Redesigning a nanobody against holo-[acyl-carrier-protein] synthase

The target is holo-[acyl-carrier-protein] synthase from Streptococcus thermophilus: MIFGHGIDLQEISAVKKAYDRNPRFAKKVLTPKEWERFESLSGERQMSFLAGRWAGKEAFSKAWGTGIGAVGFKDIEILNNDKGAPVVTQSPFEGNVFISISHSGDFVQASVILEKNKR

The starting binder is a nanobody of 123 residues: QLQLQESGPGLVKPSETLSLTCTVSGGSNPLKNYYWGWIRQPPGKGLEWIGHIFFTGTTNYNPSLENRVTISVDTSKNQFSLKLSSVTAADTAVYYCARVRLGRGGEIEIDVRGQGTLVTVSS

Predicted complex (target, then binder):
């Protein structure tokens, strides 16, 4: 049974401005493993990664209906599988978590579906 | 299967620190992907949420207590702990550890609870 769904849209340039003003922002959003990936990137790819993860975690929180704060950014971990697709590898949600992240121009959008197990 | 057991002193002097540990058993990695919390019930009163911690260490505290509360987690020992500093008689209560679930809107839901342990603050 679908428990909820959420979407979030982020402007990559706005995320970059926030990061440039206070780089600690990325440490507040990213888990240690996400941070390692972030550090391995540079330029536009680095900011696109940060924006995508932020959007994914916001979408997750909207899908649950908790709002960010009750479920912290670092409680949710989004890594990539062997084919490069985003997957949620850590989550307090008891059930299946489906995520998709899409980029177009200066924008990134994340979609999250939470599916509760029958039992 | 999942079992939670509180441990720690039952008597604490005023102004000192109340310290409790919850040991979690049942399966491998029982702490993983869950919130773990502390609640208390003062004599003749309802349950009060103290705070909770995600298994990775992220904490959320009751604003009325946050200046005195520390919750920690040690996944290698399957334990999480409560420290409440500068206690007074008002902190006398039955303290419970619990597995916590967040409901819609961020509500605190108790999934599994320990038996509870009475902590008395008295000289």
């Amino acid at each position: 049974m679908i428990f909820g769904h959420g979407i979030d849209l982020q402007e990559i340039s706005a995320v970059k401005k926030a990061y440039d003003r206070n780089p600690r922002f990325a440490k507040k959003v990213l888990t240690p493993k996400e941070w390692e990936r972030f550090e391995s990137l540079s330029g536009e790819r680095q900011m696109s990664f940060l924006a995508g993860r932020w959007a994914g975690k916001e979408a997750f929180s909207k899908a649950w209906g908790t709002g960010i704060g009750a479920v912290g950014f670092k409680d949710i971990e989004i890594l990539n599988n062997d084919k490069g697709a985003p997957v949620v590898t850590q989550s307090p949600f008891e059930g299946n978590v489906f995520i998709s992240i899409s980029h177009s121009g200066d924008f990134v959008q994340a979609s999250v579906i939470l599916e509760k197990n029958k039992r | 299967q999942l079992q939670l057991q509180e441990s720690g002193p039952g008597l604490v002097k005023p102004s000192e620190t109340l310290s409790l540990t919850c040991t979690v058993s049942g399966g491998s990695n029982p702490l993983k992907n869950y919130y773990w919390g502390w609640i208390r019930q003062p004599p003749g009163k309802g349950l009060e949420w103290i705070g909770h911690i995600f298994f990775t260490g992220t904490t959320n505290y009751n604003p009325s207590l946050e200046n005195r509360v520390t919750i920690s987690v040690d996944t290698s020992k399957n334990q999480f702990s409560l420290k409440l500093s500068s206690v007074t008689a008002a902190d006398t209560a039955v303290y419970y550890c619990a597995r916590v679930r967040l409901g819609r809107g961020g509500e605190i839901e108790i999934d599994v609870r320990g038996q509870g342990t009475l902590v008395t603050v008295s000289s």

Residues are numbered sequentially along each chain, not by an antibody scheme. Nothing here has been tested at the bench: the structures and all effects on binding are computed.

The site on the target includes two acidic residues, Asp75 on a helix and Glu94 in a loop, along with Gln90, Pro92, the stretch from Trp64 to Ala70, and Phe3. In the nanobody's first binding loop, CDR1, Tyr34 and Tyr35 hydrogen bond to the acids. CDR2 lays Phe54 and Phe55 around the target's Gln90, while CDR3 reaches its Glu94, Trp64, Gly65, Ala70 and Phe3. Each variant is built on the best design so far, called the baseline, and compared with it.

The first swap is Tyr35→Arg in CDR1, where the tyrosine hydrogen bonds to the target's Asp75 and rests against Pro92. The variant is predicted to bind worse, and it cannot be placed reliably on the target. Arginine can pair with an aspartate, but that may not make up for losing an aromatic ring against the proline.

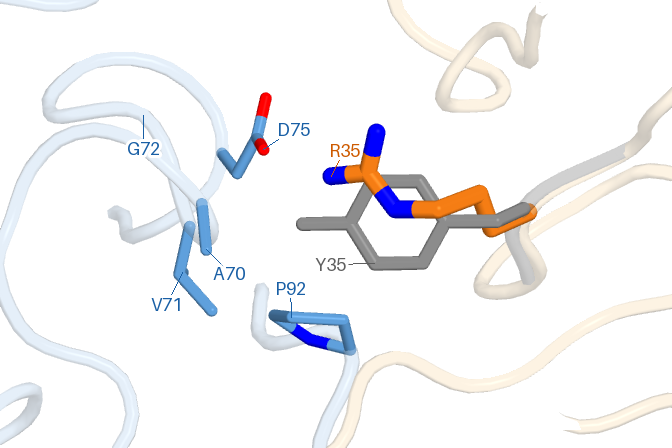
Tyr35→Arg laid onto the baseline's pose, with the old side chain in gray, the new one in orange and target residues, including Asp75 and Pro92, in blue. Dashes in these pictures mark polar contacts in a single prediction; the text follows the consensus of the predictions, so the two can differ.

Gly103→Asn adds a small polar side chain in CDR3, where the glycine only grazes the target's Trp64 and Thr66. This is expected to hurt. No dependable complex emerges, and the glycine's faint contacts do not explain why.

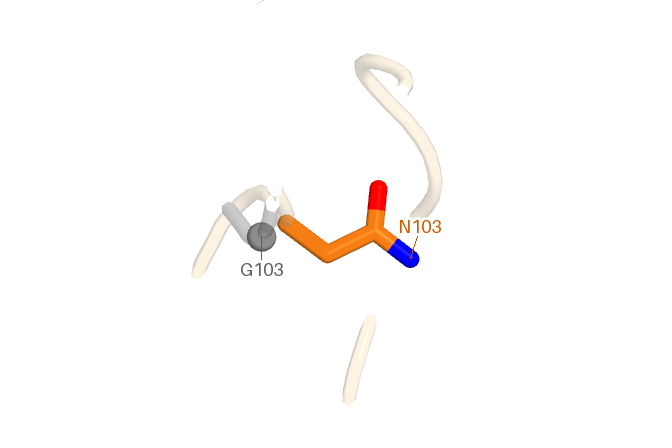
Gly103→Asn, with no target residue near enough to be drawn.

Asn33→Asp/Phe54→Leu/Phe55→Ser changes CDR1 and CDR2 together. Asn33 brushes the target from Gln90 to Pro92, Phe54 lies against Asp75, Gln90 and Pro92, and Phe55 leans on Gln90. Predicted binding is worse, with the nanobody's position uncertain. Losing both rings could loosen the fit, and a new acid may be unwelcome at an acidic site, but these effects cannot be separated.

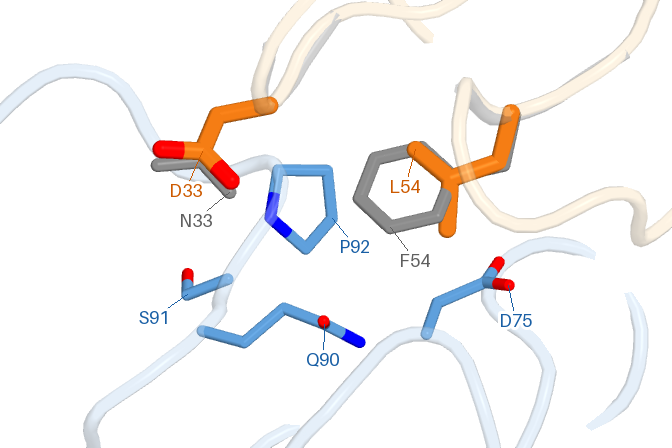
Phe54→Leu and Asn33→Asp laid onto the baseline's pose beside target Asp75, Gln90, Ser91 and Pro92.

Phe54→Met/Asn60→Ser/Arg101→Asn replaces the same Phe54 ring, an asparagine that skims the target's Gly69 and Ala70, and an arginine that forms a salt bridge with its Glu94. The combination is expected to hurt, and it yields no trustworthy structure. Neutral asparagine cannot keep the salt bridge, and methionine lacks a flat face, so either loss could contribute.

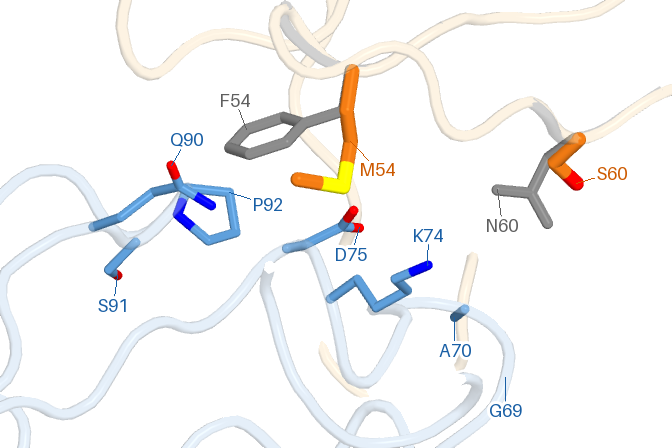
Phe54→Met and Asn60→Ser overlaid on the baseline's pose, with target residues including Gly69, Ala70, Asp75 and Pro92.

Thr56→Ser removes a methyl group from a CDR2 residue in light contact with the target's Lys74, Asp75 and Gln90. The variant is predicted to bind better and becomes the baseline. Serine keeps the same light contacts, while the nanobody's Asn33 now settles against the target's Ser91. The smaller side chain may let the loops seat differently, though nothing at position 56 itself explains the gain.

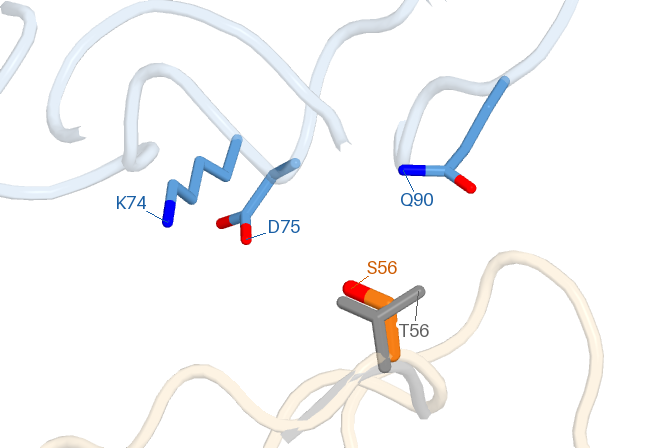
Thr56→Ser beside target Lys74, Asp75 and Gln90.

Phe55→Lys/Arg104→Asp replaces the ring resting on the target's Gln90 and an arginine that lies along its Phe3, hydrogen bonding to the backbone there. This variant is predicted to bind far worse, and its placement is unresolved. Aspartate has neither arginine's reach nor its hydrogen bond donors, which is one plausible cause. The missing ring is another.

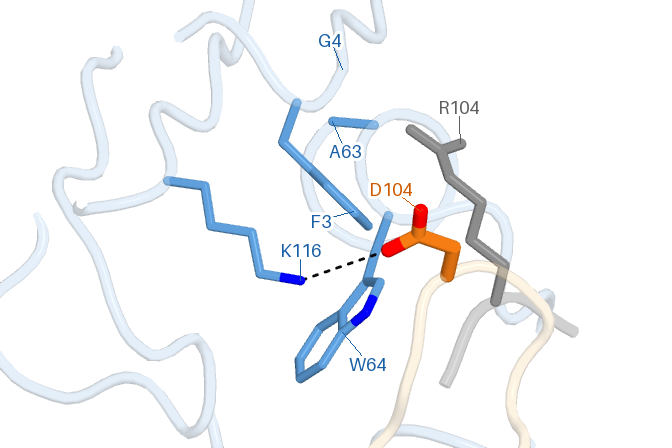
Arg104→Asp with target Phe3, Gly4, Ala63, Trp64 and Lys116.

Next comes Phe54→Met/Arg101→Lys/Leu102→Arg. In this baseline Phe54 covers the target's Asp75 and Gln90 through Pro92, Arg101 pairs with Glu94, and Leu102 sits against Ala70. The swaps are expected to hurt badly, and no clear binding arrangement results. Lysine keeps the positive charge at 101, so that charge evidently cannot carry the variant by itself. The lost ring, the altered salt bridge geometry or a charge beside nonpolar Ala70 could each be at fault.

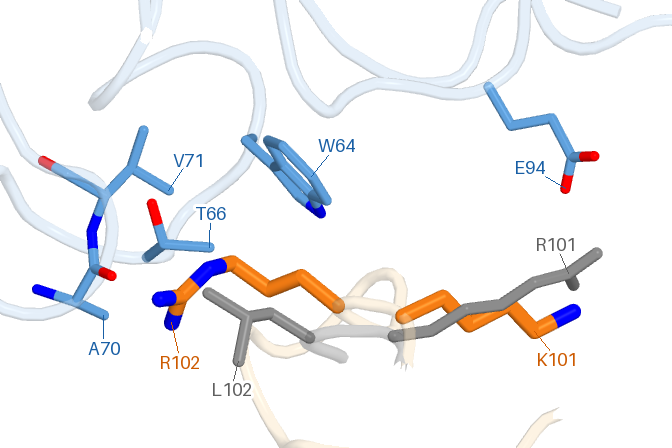
Leu102→Arg and Arg101→Lys laid onto the baseline's pose near target Trp64, Thr66, Ala70, Val71 and Glu94.

Tyr35→Glu/Leu102→Asp puts acids in place of the tyrosine that meets the target's Asp75 and Pro92 and the leucine that meets its Ala70. Predicted binding is much worse. With no reliable complex to inspect, the reason is an inference: glutamate would face the like charge of Asp75, and both swaps give up nonpolar surface.

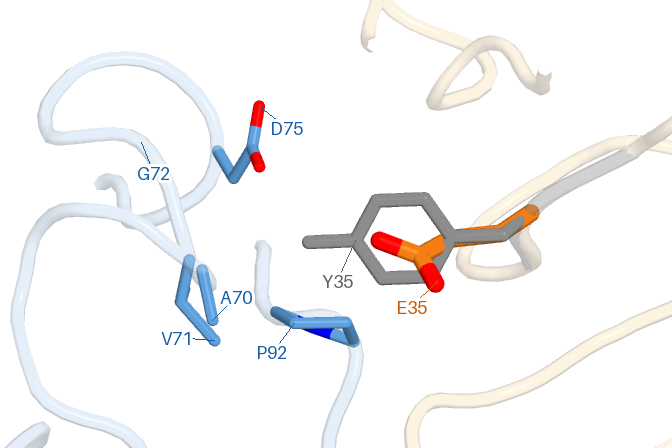
Tyr35→Glu overlaid on the baseline's pose, with target Ala70, Val71, Gly72, Asp75 and Pro92.

Leu102→Tyr exchanges the leucine on the target's Ala70 for a larger, aromatic residue. The swap is expected to hurt a great deal, leaving the nanobody without a well-defined position. The loop, as it stands in this baseline, may be unable to accommodate the ring.

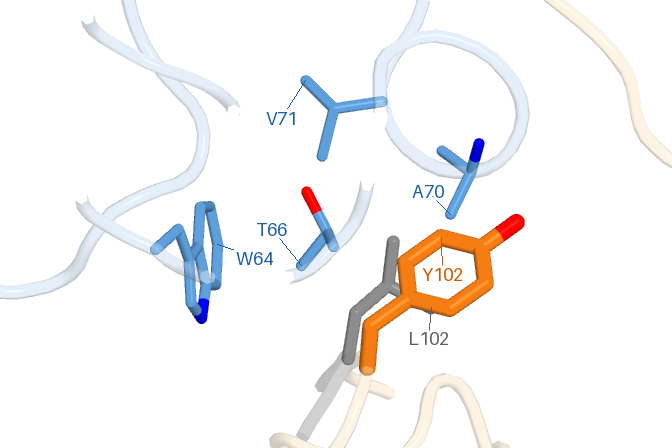
Leu102→Tyr laid onto the baseline's pose beside target Trp64, Thr66, Ala70 and Val71.

Lys32→Arg keeps the positive charge at a CDR1 position that has no consistent contact with the target. It is expected to help, and it joins Ser56 in the baseline. The arginine hydrogen bonds to the backbone of the target's Thr89. Its broad guanidinium tip probably engages that backbone more readily than lysine's amine does.

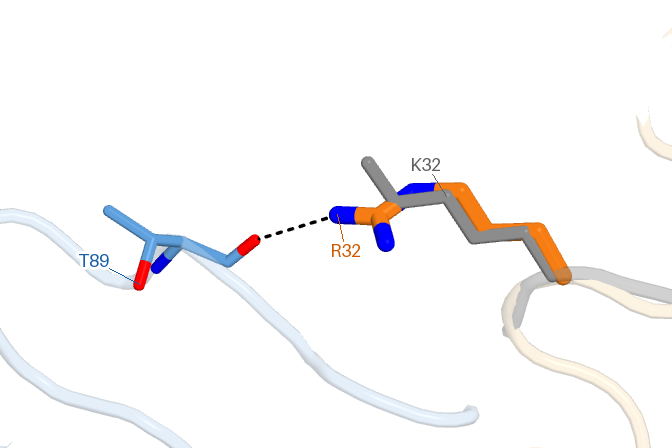
Lys32→Arg beside target Thr89.

In Tyr34→Trp/Tyr35→Phe/Arg104→Asp, every replaced residue makes hydrogen bonds to the target: Tyr34 to Glu94, Tyr35 to Asp75, and Arg104 to the backbone of Phe3 and Trp64. The variant is predicted to bind far worse and gives no convincing complex. Phenylalanine keeps the ring at 35 but loses the hydroxyl. Arg104→Asp has now appeared in two large setbacks, which makes it a suspect, though it has company both times.

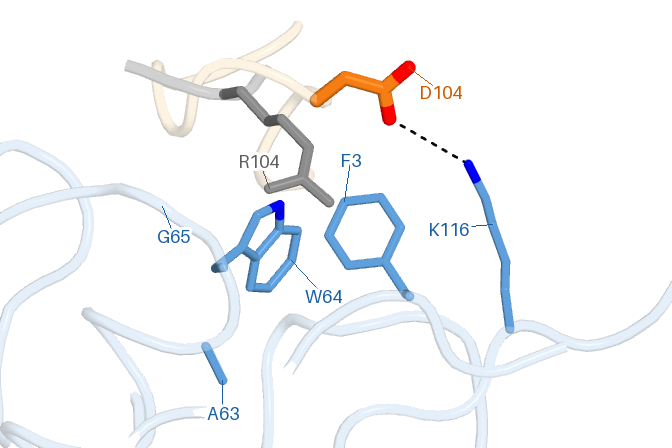
Arg104→Asp with target Phe3, Ala63, Trp64, Gly65 and Lys116.

Gly103→Tyr places a large ring where the glycine lightly touches the target's Trp64 and Thr66. The prediction is for worse binding, with no settled geometry. As with asparagine here, the contacts offer no explanation, though an effect on the shape of CDR3 is possible.

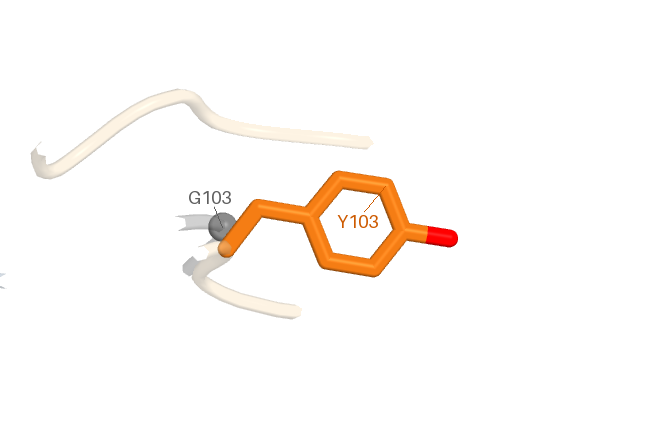
Gly103→Tyr, with no target residue within drawing distance.

Further along CDR3, Gly106→Ile replaces a glycine at the fringe of the target's Thr66 and Ala70. This swap is expected to hurt, and where the variant would sit is unclear. Isoleucine branches close to the backbone and might restrict a turn that glycine allows.

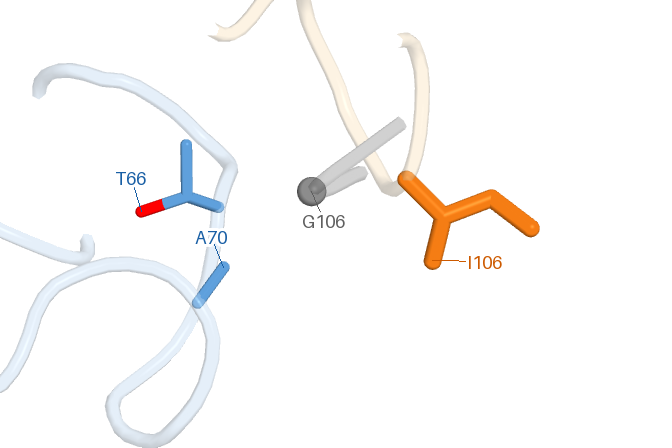
Gly106→Ile near target Thr66 and Ala70.

Phe54→Asn/Phe55→Thr substitutes small polar residues for the rings that together cover the target's Asp75, Gln90 and Pro92. Binding is predicted to be far worse, and no credible complex forms. Only the phenylalanines change here, so the pair appears important, probably for the broad surface it lays on the target.

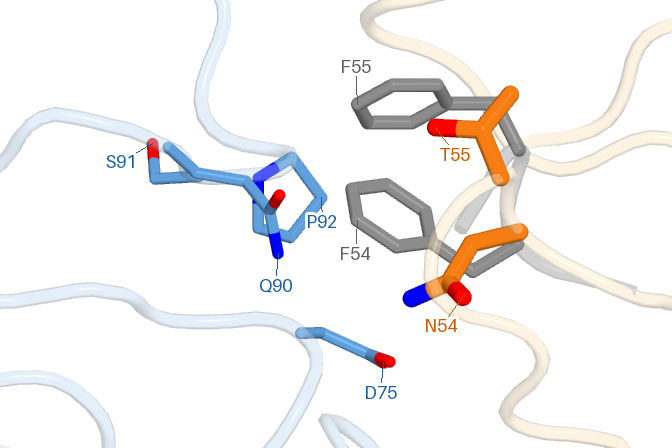
Phe54→Asn and Phe55→Thr overlaid on the baseline's pose beside target Asp75, Gln90, Ser91 and Pro92.

Tyr34→Arg/Thr58→Ser/Thr59→Ala alters a tyrosine that lies against and hydrogen bonds to the target's Glu94, a threonine that hydrogen bonds to its Asp75, and a threonine with no lasting target contact. The variant is predicted to bind better, and all three swaps are carried forward. Arg34 still lies against Glu94 and now forms a salt bridge with it, Ser58 keeps the bond to Asp75, and Ala59 gains no steady contact. The nanobody's Asp111 is again close to the like charge of Glu94, as it is in the starting design. The new salt bridge is the likeliest source of the gain, but no variant isolates it.

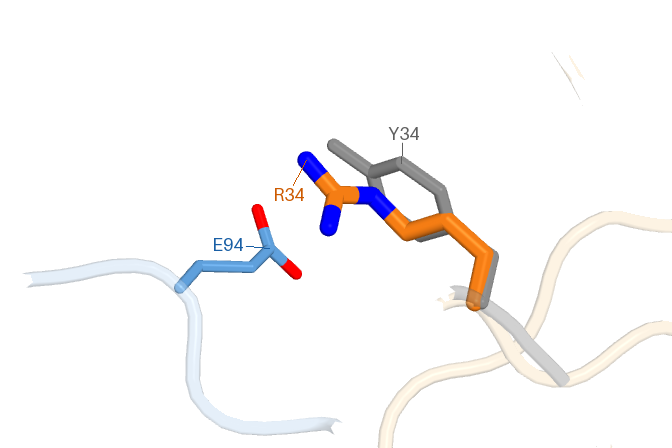
Tyr34→Arg beside target Glu94.

Leu102→Tyr/Gly103→Leu changes adjacent CDR3 residues. Here Leu102 rests on the target's Ala70 and hydrogen bonds through its own backbone to Trp64, while Gly103 grazes Trp64 and Thr66. The pair is expected to help and enters the baseline. Tyr102 gives up the bond to Trp64 but lies against both Ala70 and Val71 and hydrogen bonds to the Ala70 backbone. Leu103 touches the target as lightly as the glycine does. Since the same tyrosine is strongly disfavored earlier, context seems to matter: Leu103 may reshape the loop, or the swaps adopted in between may shift how it meets the target.

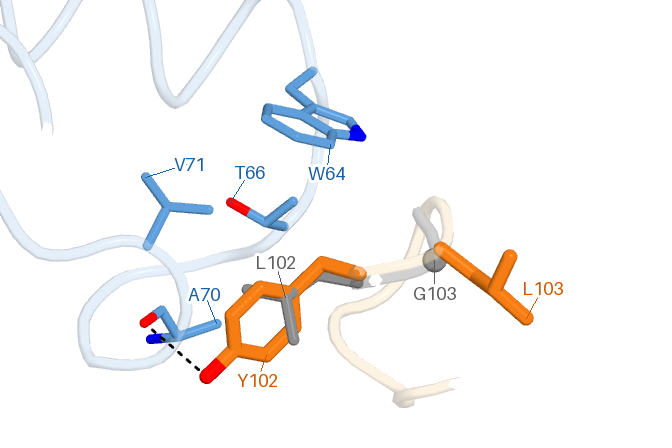
Leu102→Tyr and Gly103→Leu with target Trp64, Thr66, Ala70 and Val71.

That variant is the best overall, carrying Lys32→Arg/Tyr34→Arg/Thr56→Ser/Thr58→Ser/Thr59→Ala/Leu102→Tyr/Gly103→Leu. It is predicted to bind far better than the starting nanobody, with moderate confidence in the modelled interface.

Its sequence is: QLQLQESGPGLVKPSETLSLTCTVSGGSNPLRNRYWGWIRQPPGKGLEWIGHIFFSGSANYNPSLENRVTISVDTSKNQFSLKLSSVTAADTAVYYCARVRYLRGGEIEIDVRGQGTLVTVSS

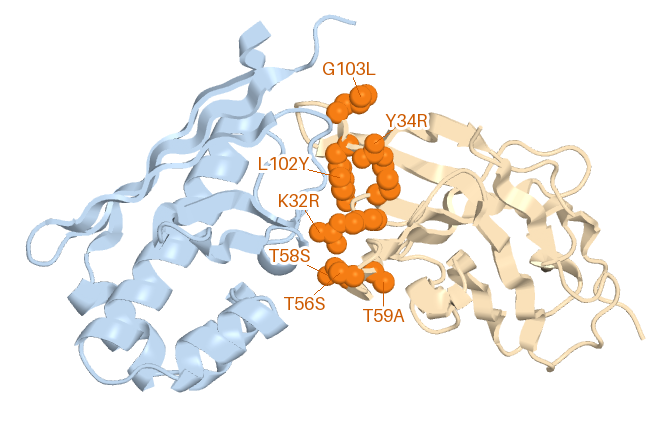
The whole final complex, with the target in pale blue, the nanobody in pale orange and side chains that differ from the start as orange spheres.

The predictions favor a binder that meets each of the target's two acids differently. Glu94 takes positive charge, from arginines at binder positions 34 and 101. Asp75 takes hydroxyl groups, from Tyr35 and a serine or threonine at 58, while the rings of Tyr35, Phe54 and Phe55 cover the target's Gln90 and Pro92. Exposed target backbone offers further holds: the binder's Arg32 bonds to Thr89, Asn33 to Ser91, Arg104 to Phe3 and Gly105 to Gly65. Serine is preferred to threonine at binder position 56. Tyrosine at 102 suits the target's Ala70 and Val71, but is favored only alongside Leu103 in the later baseline.

The same predictions argue against a charged residue at binder position 35, against replacing both CDR2 phenylalanines, and against isoleucine at 106 or a lone asparagine or tyrosine at 103. New acids at 33, 102 and 104 also look best avoided, although each is seen only together with other swaps.